The target is a bacterial Immunity protein 35 domain-containing protein, or possibly one domain of it. The binding site spans several strands and the helices and loops around them, mixing hydrophobic side chains with basic ones.

Target sequence: MAEIASTETVLEGRWLSSGGTVHADDVALRIQRLIDHHLKFVASRDGGWAKLYRDPVDGRFWELSYPMSEMHGGGPPRLESISAAILRTRYGNAEV

The binder is an antibody Fv, which starts as: VH: QITLKESGPTLVKPTQTLTLTCTFSGFSLETSREGVSWIRQPPGKALEWLASILLEDLKLYNPSLKSRLTVTKDTSKNQVVLTMTNMDPVDTATYYCARDYIGAFDYWGQGTLVTVSS VL: DIQMTQSPSSLSTSVGDRVTITCRASQDIKKNLAWYQQKPGKAPKLLIYDASTLQSGVASRFSGSGSGTDFTFTISSLQPEDVATYFCQQDVSYRLTFGQGTKLEIK

This is the structural model for those sequences.
């Protein structure tokens, strides 16, 4: 059963403000569920701020990153499928 | 039909560099699901993962051995090469290459015993 | 590192007996566990992956169960050809580790 559709290539979480509080949107929550229960951790870079995962169903590689890392708590997560070419350039010195 | 076979020296001296070649057929490293991994087994002891090469050139190494290991591929020959520097008698083991299907090893070579001795 | 601890380290039983081998992970690995059979002088053979999924071509007397940290491998009725060492292996991440093995013999 595919947890991520083959047409999905990026999941970008956002922080929402409601009643003076900040919380994760549905995409950010989905990213957390995927990394906790579906995706297999492969390696990290940038001191752990970027993490590489693999989808065991279709073999695609996904990078977890925090594009708004200056925000409190590191900001919302982003999960992006990355190509072999990008994988090669970013993870040459990957840590397992 | 999927096959893998290890080749290389069976005897090396301490401090020498070991080079082993895995020749495989029946699958491609160009797919994102399949890789080749090197695993060793000292006589009477547990298996130890050494290194993996996935996809186009993603290389993963056992951190305890990373400074001594290099894995490369030659897709035109369906070969993966493991190099291990500064060999020591404790590195005496049977060395296997295996097809890596997302961390499980479903096809193995027959293995080659490498003895490190003066 | 995730340590994989098997028990017992060796086991001697009779043909037709039910065999149970356990594997404990030092941290939660969910169902990311494989079982291998290794006969003397041979490469390991994958029997079970994802804790309970039988590899194609493997006899139905072999089974696996468990999740989290505690896993069980079972042979429902031991056959003479099942004499081997059995290993578990975690693949929750690419720092792959194996159990120390359980040597199975026939009385």
């Amino acid at each position: 059963m595919a947890e991520i559709a083959s047409t999905e290539t990026v999941l970008e979480g956002r922080w929402l403000s409601s009643g003076g509080t900040v919380h994760a949107d549905d995409v950010a929550l989905r990213i957390q569920r995927l990394i906790d229960h579906h995706l297999k951790f492969v390696a990290s870079r940038d001191g752990g701020w970027a993490k590489l995962y693999r989808d065991p169903v279709d073999g695609r590689f996904w990078e977890l990153s925090y594009p708004m890392s200056e925000m409190h708590g590191g900001g919302p997560p982003r999960l992006e499928s990355i190509s072999a070419a990008i994988l090669r350039t970013r993870y040459g010195n990957a840590e397992v | 039909q999927i096959t893998l076979k290890e080749s290389g020296p069976t005897l090396v001296k301490p401090t020498q560099t070991l080079t082993l070649t895995c020749t495989f057929s029946g699958f491609s490293l160009e797919t994102s699901r399949e890789g080749v991994s090197w695993i060793r087994q000292p006589p009477g002891k547990a298996l130890e993962w050494l290194a993996s090469i996935l996809l186009e050139d993603l290389k993963l190494y056992n951190p305890s051995l990373k400074s001594r290991l290099t894995v490369t591929k030659d897709t035109s020959k369906n070969q993966v090469v493991l190099t291990m520097t500064n060999m020591d008698p404790v590195d005496t083991a049977t060395y296997y290459c295996a097809r890596d299907y997302i961390g499980a090893f479903d096809y193995w070579g027959q293995g080659t015993l490498v003895t490190v001795s003066s | 590192d995730i340590q994989m601890t098997q028990s017992p380290s060796s086991l001697s039983t009779s043909v037709g007996d039910r065999v149970t081998i356990t594997c404990r992970a030092s941290q939660d690995i969910k169902k990311n566990l494989a079982w291998y059979q290794q006969k003397p002088g041979k490469a390991p053979k994958l029997l079970i992956y994802d804790a309970s999924t039988l590899q194609s071509g493997v006899a139905s007397r072999f089974s696996g169960s468990g999740s989290g940290t505690d896993f069980t491998f079972t042979i429902s009725s031991l056959q003479p050809e099942d004499v081997a060492t059995y290993f578990c292996q975690q693949d929750v991440s690419y720092r792959l580790t194996f159990g120390q093995g359980t040597k199975l013999e026939i009385k």

Binder residues carry H: for the heavy chain or L: for the light chain, target residues have no prefix, and numbering is sequential along each chain. All structures and binding changes here are computational predictions, not experimental observations.

In CDR-H1, H:Arg33 hydrogen-bonds to the backbone of Val57 and rests against Asp58. Would swapping the starting design for the H:R33K variant improve binding?

Yes, an improvement is predicted, and this becomes the working design, the base for the next step. Lysine keeps both contacts and also meets Gly59. Its slimmer tip may fit this target loop better while keeping a positive charge beside Asp58.

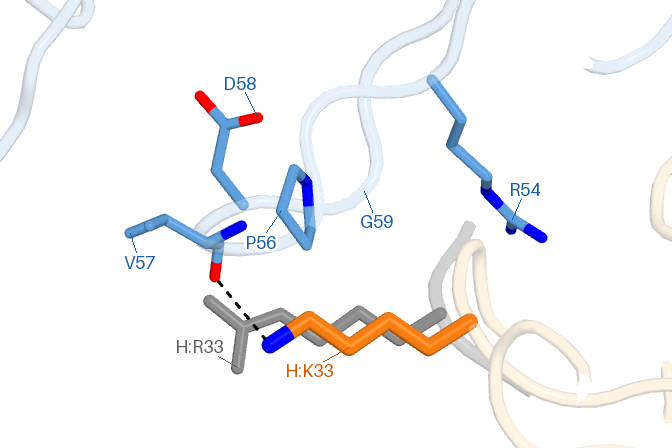
H:R33K beside target Arg54 and Pro56 to Gly59, with the old side chain gray, the new one orange and the target's residues blue. Dashes in these pictures mark polar contacts in a single prediction; a bond that most other predictions lack is treated as absent in the text.

H:Ile102 in CDR-H3 sits against Pro56. Is H:I102W an upgrade?

No, it is a large predicted downgrade, and isoleucine stays. The variant cannot be placed on the target with confidence, so its contacts are unknown. The indole ring may simply be too big for the space beside Pro56.

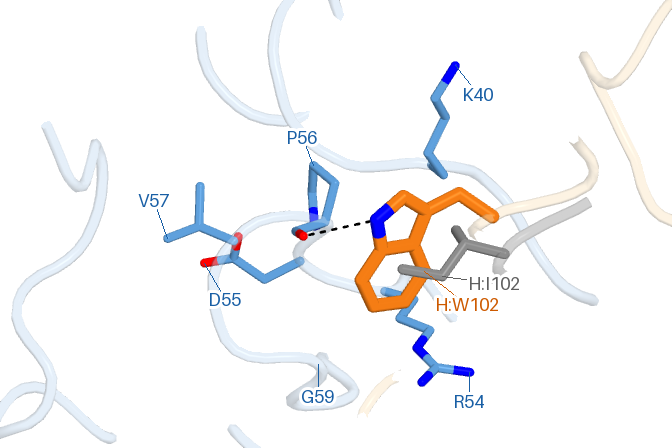
H:I102W with target Lys40, Arg54 and Pro56 among its neighbours.

H:Asp57 in CDR-H2 makes no lasting contact with the target, while H:Ile102 touches Pro56. Does combining H:D57V with H:I102L favour or disfavour binding?

It strongly favours predicted binding, and both mutations enter the working design. H:Val57 lies against Ala84 and Arg88. H:Leu102 keeps Pro56, reaches Arg54 and hydrogen-bonds through its backbone to Lys40. Elsewhere, H:Ser32 gains a hydrogen bond to the Gly59 backbone, H:Leu58 trades Leu87 for Leu52, and H:Glu56 loses its salt bridge to Arg88. Valine plausibly gives the target helix a nonpolar partner, and leucine's shape may let CDR-H3 settle closer, but neither mutation can be credited separately.

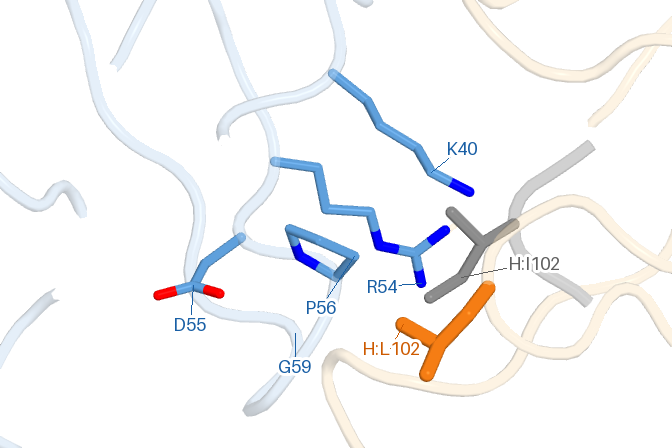
H:I102L near target Lys40, Arg54, Asp55, Pro56 and Gly59.

H:Glu34 in CDR-H1 only grazes Arg54, as H:Tyr61 in CDR-H2 does Val96. Can H:E34D with H:Y61L be regarded as beneficial?

No, the pair is computed to be detrimental and is dropped. The new residues remain just as peripheral. H:Val57 gains contact with Leu87, but the framework residue H:Lys66 loses its hydrogen bond to the Ala94 backbone. The harm may be indirect, through a shift in the binder's loops, and could come from either mutation.

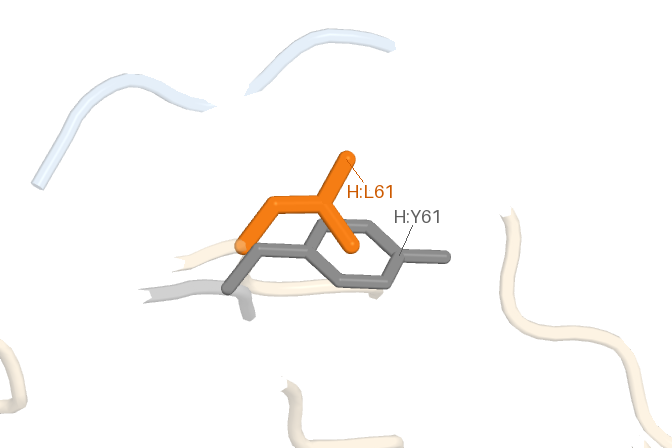
H:Y61L, with no target residue near enough to be drawn.

H:Leu60 in CDR-H2 leans on Val96. Would replacing the working design with the H:L60I variant improve it?

No, the prediction is a major setback, so leucine remains. No reliable binding arrangement emerges. Isoleucine is the same size as leucine and similarly hydrophobic, which suggests that the trouble is its branch next to the backbone.

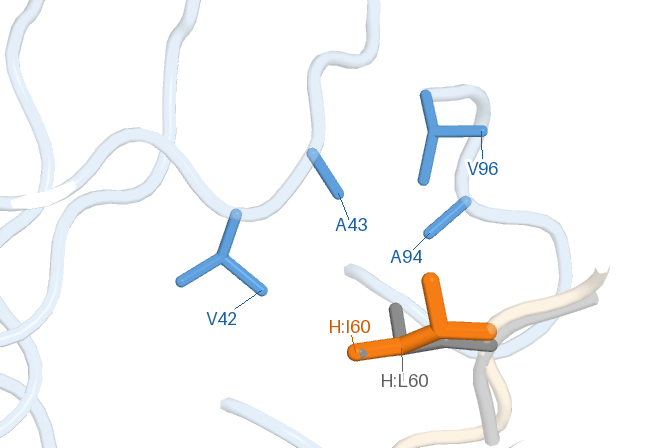
H:L60I among target Val42, Ala43, Ala94 and Val96.

In CDR-L1, L:Lys30 brushes Asp36 and His37. Is L:K30R an upgrade?

Yes, it is a predicted upgrade and is carried forward. Arginine hydrogen-bonds to the backbones of Ile35, Asp36, His38 and Leu39 and lies against His37, while L:Val92 gains a backbone-to-backbone hydrogen bond with Phe41. The end of a helix exposes carbonyl oxygens, and a broad guanidinium group can probably span them better than lysine's single amine.

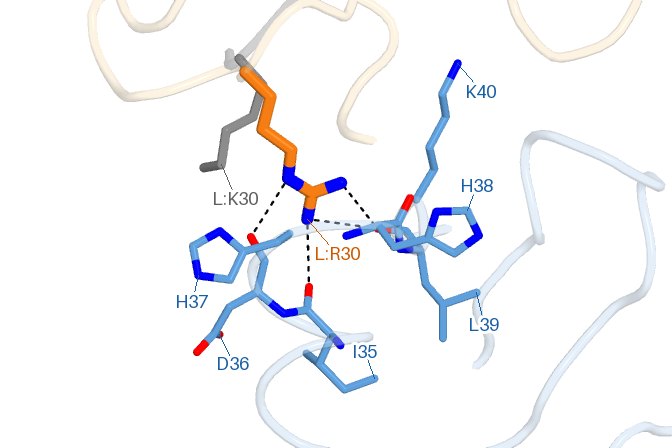
L:K30R alongside the target stretch from Ile35 to Lys40.

H:Ser32 in CDR-H1 bonds through its backbone to Arg54, hydrogen-bonds to the Gly59 backbone and touches Gly59 and Phe61. H:Tyr61 skims Val96. Does H:S32G with H:Y61V favour or disfavour binding?

It is expected to disfavour binding, and neither mutation is kept. Glycine retains only the bond to Arg54, valine still hardly reaches Val96, and H:Lys66 again lets go of Ala94. Removing the serine side chain may be costly. However, both steps that replace H:Tyr61 lose the same framework bond, so the tyrosine may also have a supporting role.

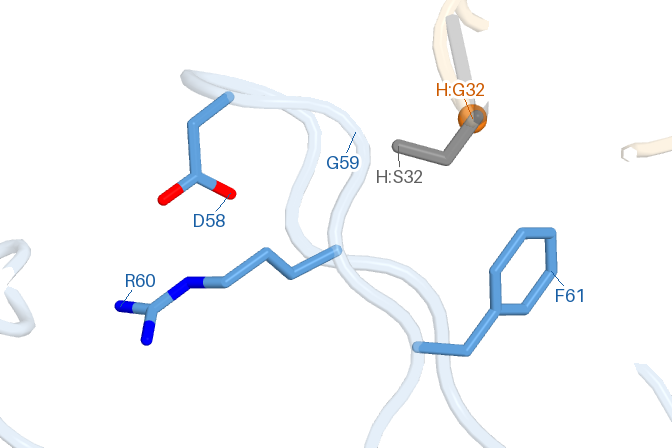
H:S32G next to target Asp58, Gly59, Arg60 and Phe61.

L:Arg95 in CDR-L3 presses against Val96. Can L:R95I be considered beneficial for engaging the target?

No, it is modelled as highly detrimental and is set aside. Isoleucine still touches Val96, but H:Trp49 parts from that residue, H:Val57 parts from Ala84, and L:Asn32 loses its hydrogen bond to Lys40. Losses across both chains suggest that this branched side chain disturbs how the Fv sits.

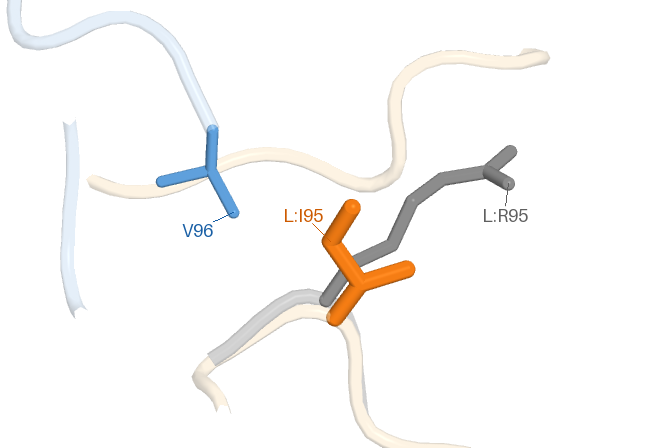
L:R95I beside target Val96.

In the current working design, H:Leu60 contacts both Val42 and Val96. Would switching to H:L60V be an improvement?

No, a severe setback is predicted, and leucine again stays. The variant's position on the target is too uncertain to describe. Valine shares isoleucine's early branch and is shorter, so this patch appears to need leucine's shape and reach as well as its hydrophobicity.

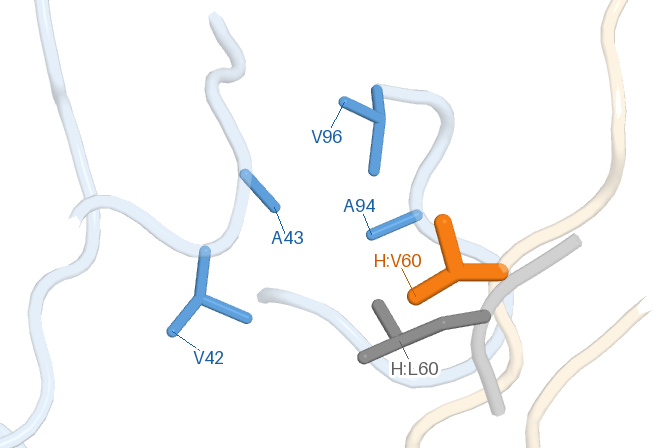
H:L60V with target Val42, Ala43, Ala94 and Val96.

H:Leu58 in CDR-H2 nestles against Leu52 and Phe61. Is H:L58D an upgrade?

No, it is a steep computed downgrade and is discarded. There is no trustworthy complex from which to read new contacts. Aspartate would probably remove hydrophobic packing and put a charge on a nonpolar surface, where little repays the cost of shedding water.

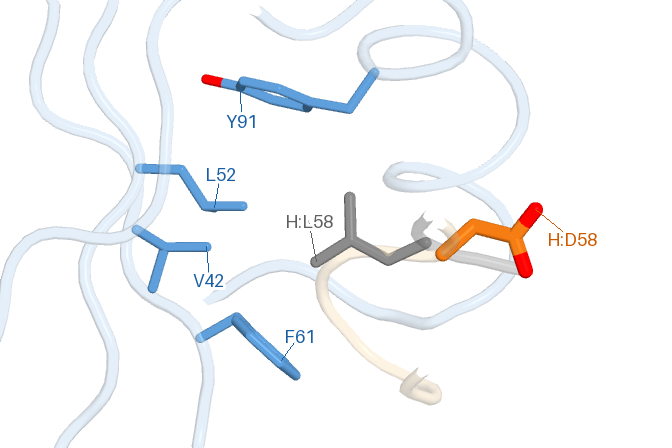
The H:L58D variant laid onto the earlier design's pose, with target Val42, Leu52, Phe61 and Tyr91.

H:Ser32 still engages Arg54, Gly59 and Phe61. Does H:S32Q favour or disfavour binding?

It does neither in the prediction, so the working design keeps serine. Glutamine preserves the backbone bond to Arg54 and the packing against Gly59, and it reaches Arg60. It gives up the Gly59 hydrogen bond and the Phe61 contact, while H:Leu102 slips off Pro56. The gains and losses seem to cancel.

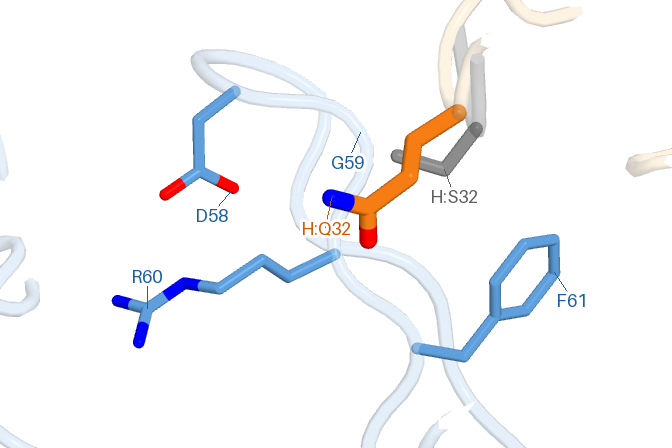
H:S32Q by the target segment from Asp58 to Phe61.

H:Val57 rests on Ala84 and Arg88 in a target helix. Can H:V57Y be regarded as beneficial?

No, it is predicted to be very detrimental, and valine is retained. Tyrosine touches Arg88 but not Ala84, and neighbouring H:Leu58 loses Leu52, although H:Lys33 picks up Gly59. The large ring may push CDR-H2 away from its hydrophobic seat.

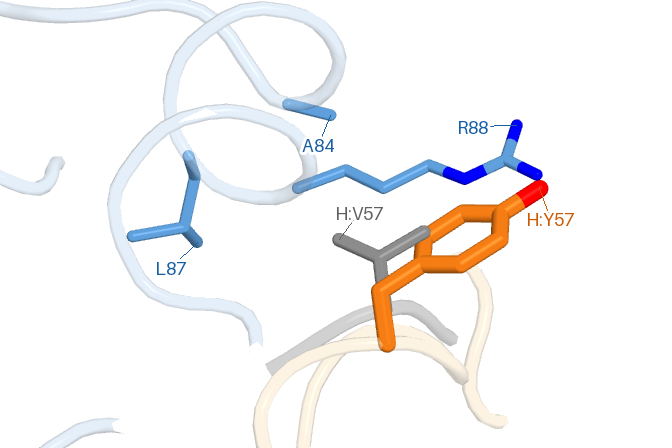
H:V57Y near target Ala84, Leu87 and Arg88.

H:Leu102 contacts Pro56 and bonds through its backbone to Lys40. Would exchanging the working design for the H:L102E variant help?

No, it is a large modelled setback and is not adopted. Glutamate keeps both contacts, but H:Ser32 loses Phe61, and the hydrogen bonds from L:Asn32 to Lys40 and from L:Val92 to Phe41 disappear. No salt bridge forms with nearby Lys40 or Arg54, so the charge probably sits uncompensated in a spot suited to a nonpolar side chain.

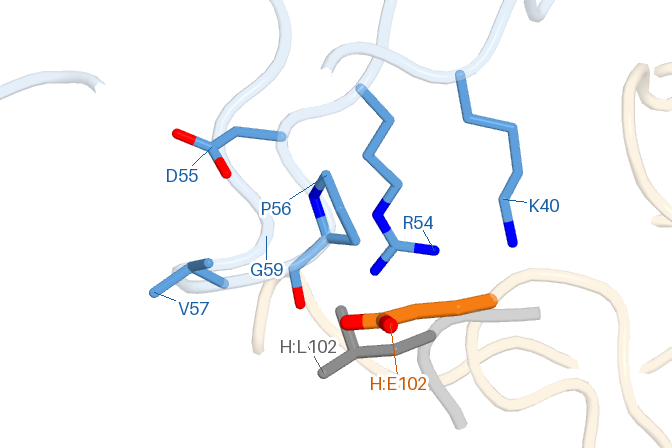
H:L102E with target residues including Lys40, Arg54, Asp55 and Pro56.

In CDR-L3, the backbone of L:Val92 hydrogen-bonds with that of Phe41. Is L:V92M an upgrade?

No, a downgrade is expected, and valine stays. Methionine loses that bond and makes only glancing contact with Lys40 and Phe41. L:Asp91 gains a backbone bond to Lys40, while H:Leu102 loses Pro56. Valine's preference for an extended backbone may help align this loop with the target strand.

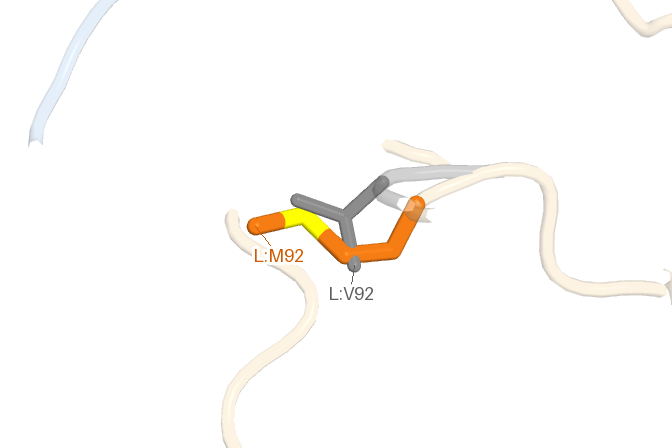
L:V92M, with no target residue within drawing distance.

L:Arg95 remains in contact with Val96. Does L:R95P favour or disfavour binding?

It favours predicted binding and joins the working design. Proline keeps the Val96 contact, L:Asp91 gains a backbone bond to Lys40, H:Lys33 meets Gly59, and H:Leu58 reaches Tyr91. L:Asn32 loses its bond to Lys40, as it does with isoleucine here, so that loss alone is unlikely to explain the isoleucine result. Arginine, isoleucine and proline all touch Val96, which suggests that proline's advantage lies in holding CDR-L3 in a suitable shape.

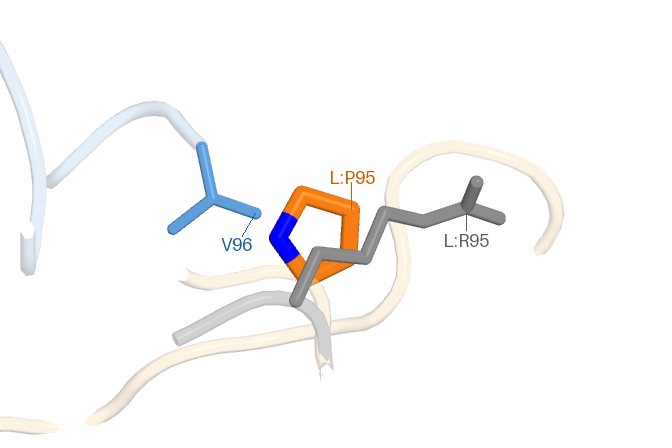
L:R95P next to target Val96.

Which design comes out best overall?

It is the one carrying H:R33K, H:D57V, H:I102L, L:K30R and L:R95P. Its predicted binding is far better than that of the start, and its interface is modelled with confidence.

Final sequence: VH: QITLKESGPTLVKPTQTLTLTCTFSGFSLETSKEGVSWIRQPPGKALEWLASILLEVLKLYNPSLKSRLTVTKDTSKNQVVLTMTNMDPVDTATYYCARDYLGAFDYWGQGTLVTVSS VL: DIQMTQSPSSLSTSVGDRVTITCRASQDIRKNLAWYQQKPGKAPKLLIYDASTLQSGVASRFSGSGSGTDFTFTISSLQPEDVATYFCQQDVSYPLTFGQGTKLEIK

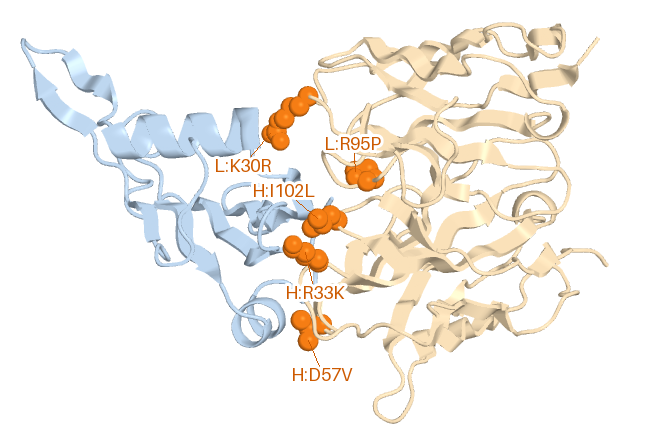
The whole final complex, with the target pale blue, the binder pale orange and the side chains that differ from the start as orange spheres.

What, then, does this target want from a binder?

The predictions favour closely fitted aliphatic side chains in CDR-H2: leucine at H:58 against Leu52, Phe61 and Tyr91, and leucine at H:60 against Val42 and Val96. They also favour compact valine at H:57 beside Arg88 and leucine at H:102 beside Arg54 and Pro56, though the gain from those two is seen only as a pair.

Around that packing, they favour hydrogen bonds to the target's backbone, from arginine at L:30 to the stretch from Ile35 to Leu39 and from lysine at H:33 to Val57. Serine and glutamine do about equally well at H:32. In CDR-L3, valine at L:92 and proline at L:95 are preferred, probably for shaping a loop that pairs with Phe41 and holds L:Asp91 in its salt bridge with Lys40.

The predictions go against bulky aromatics at H:57 and H:102, acidic residues at H:58 and H:102, early branching at H:60 and L:95, and methionine at L:92. Replacing H:Tyr61 also calls for caution, although that evidence comes only from paired mutations.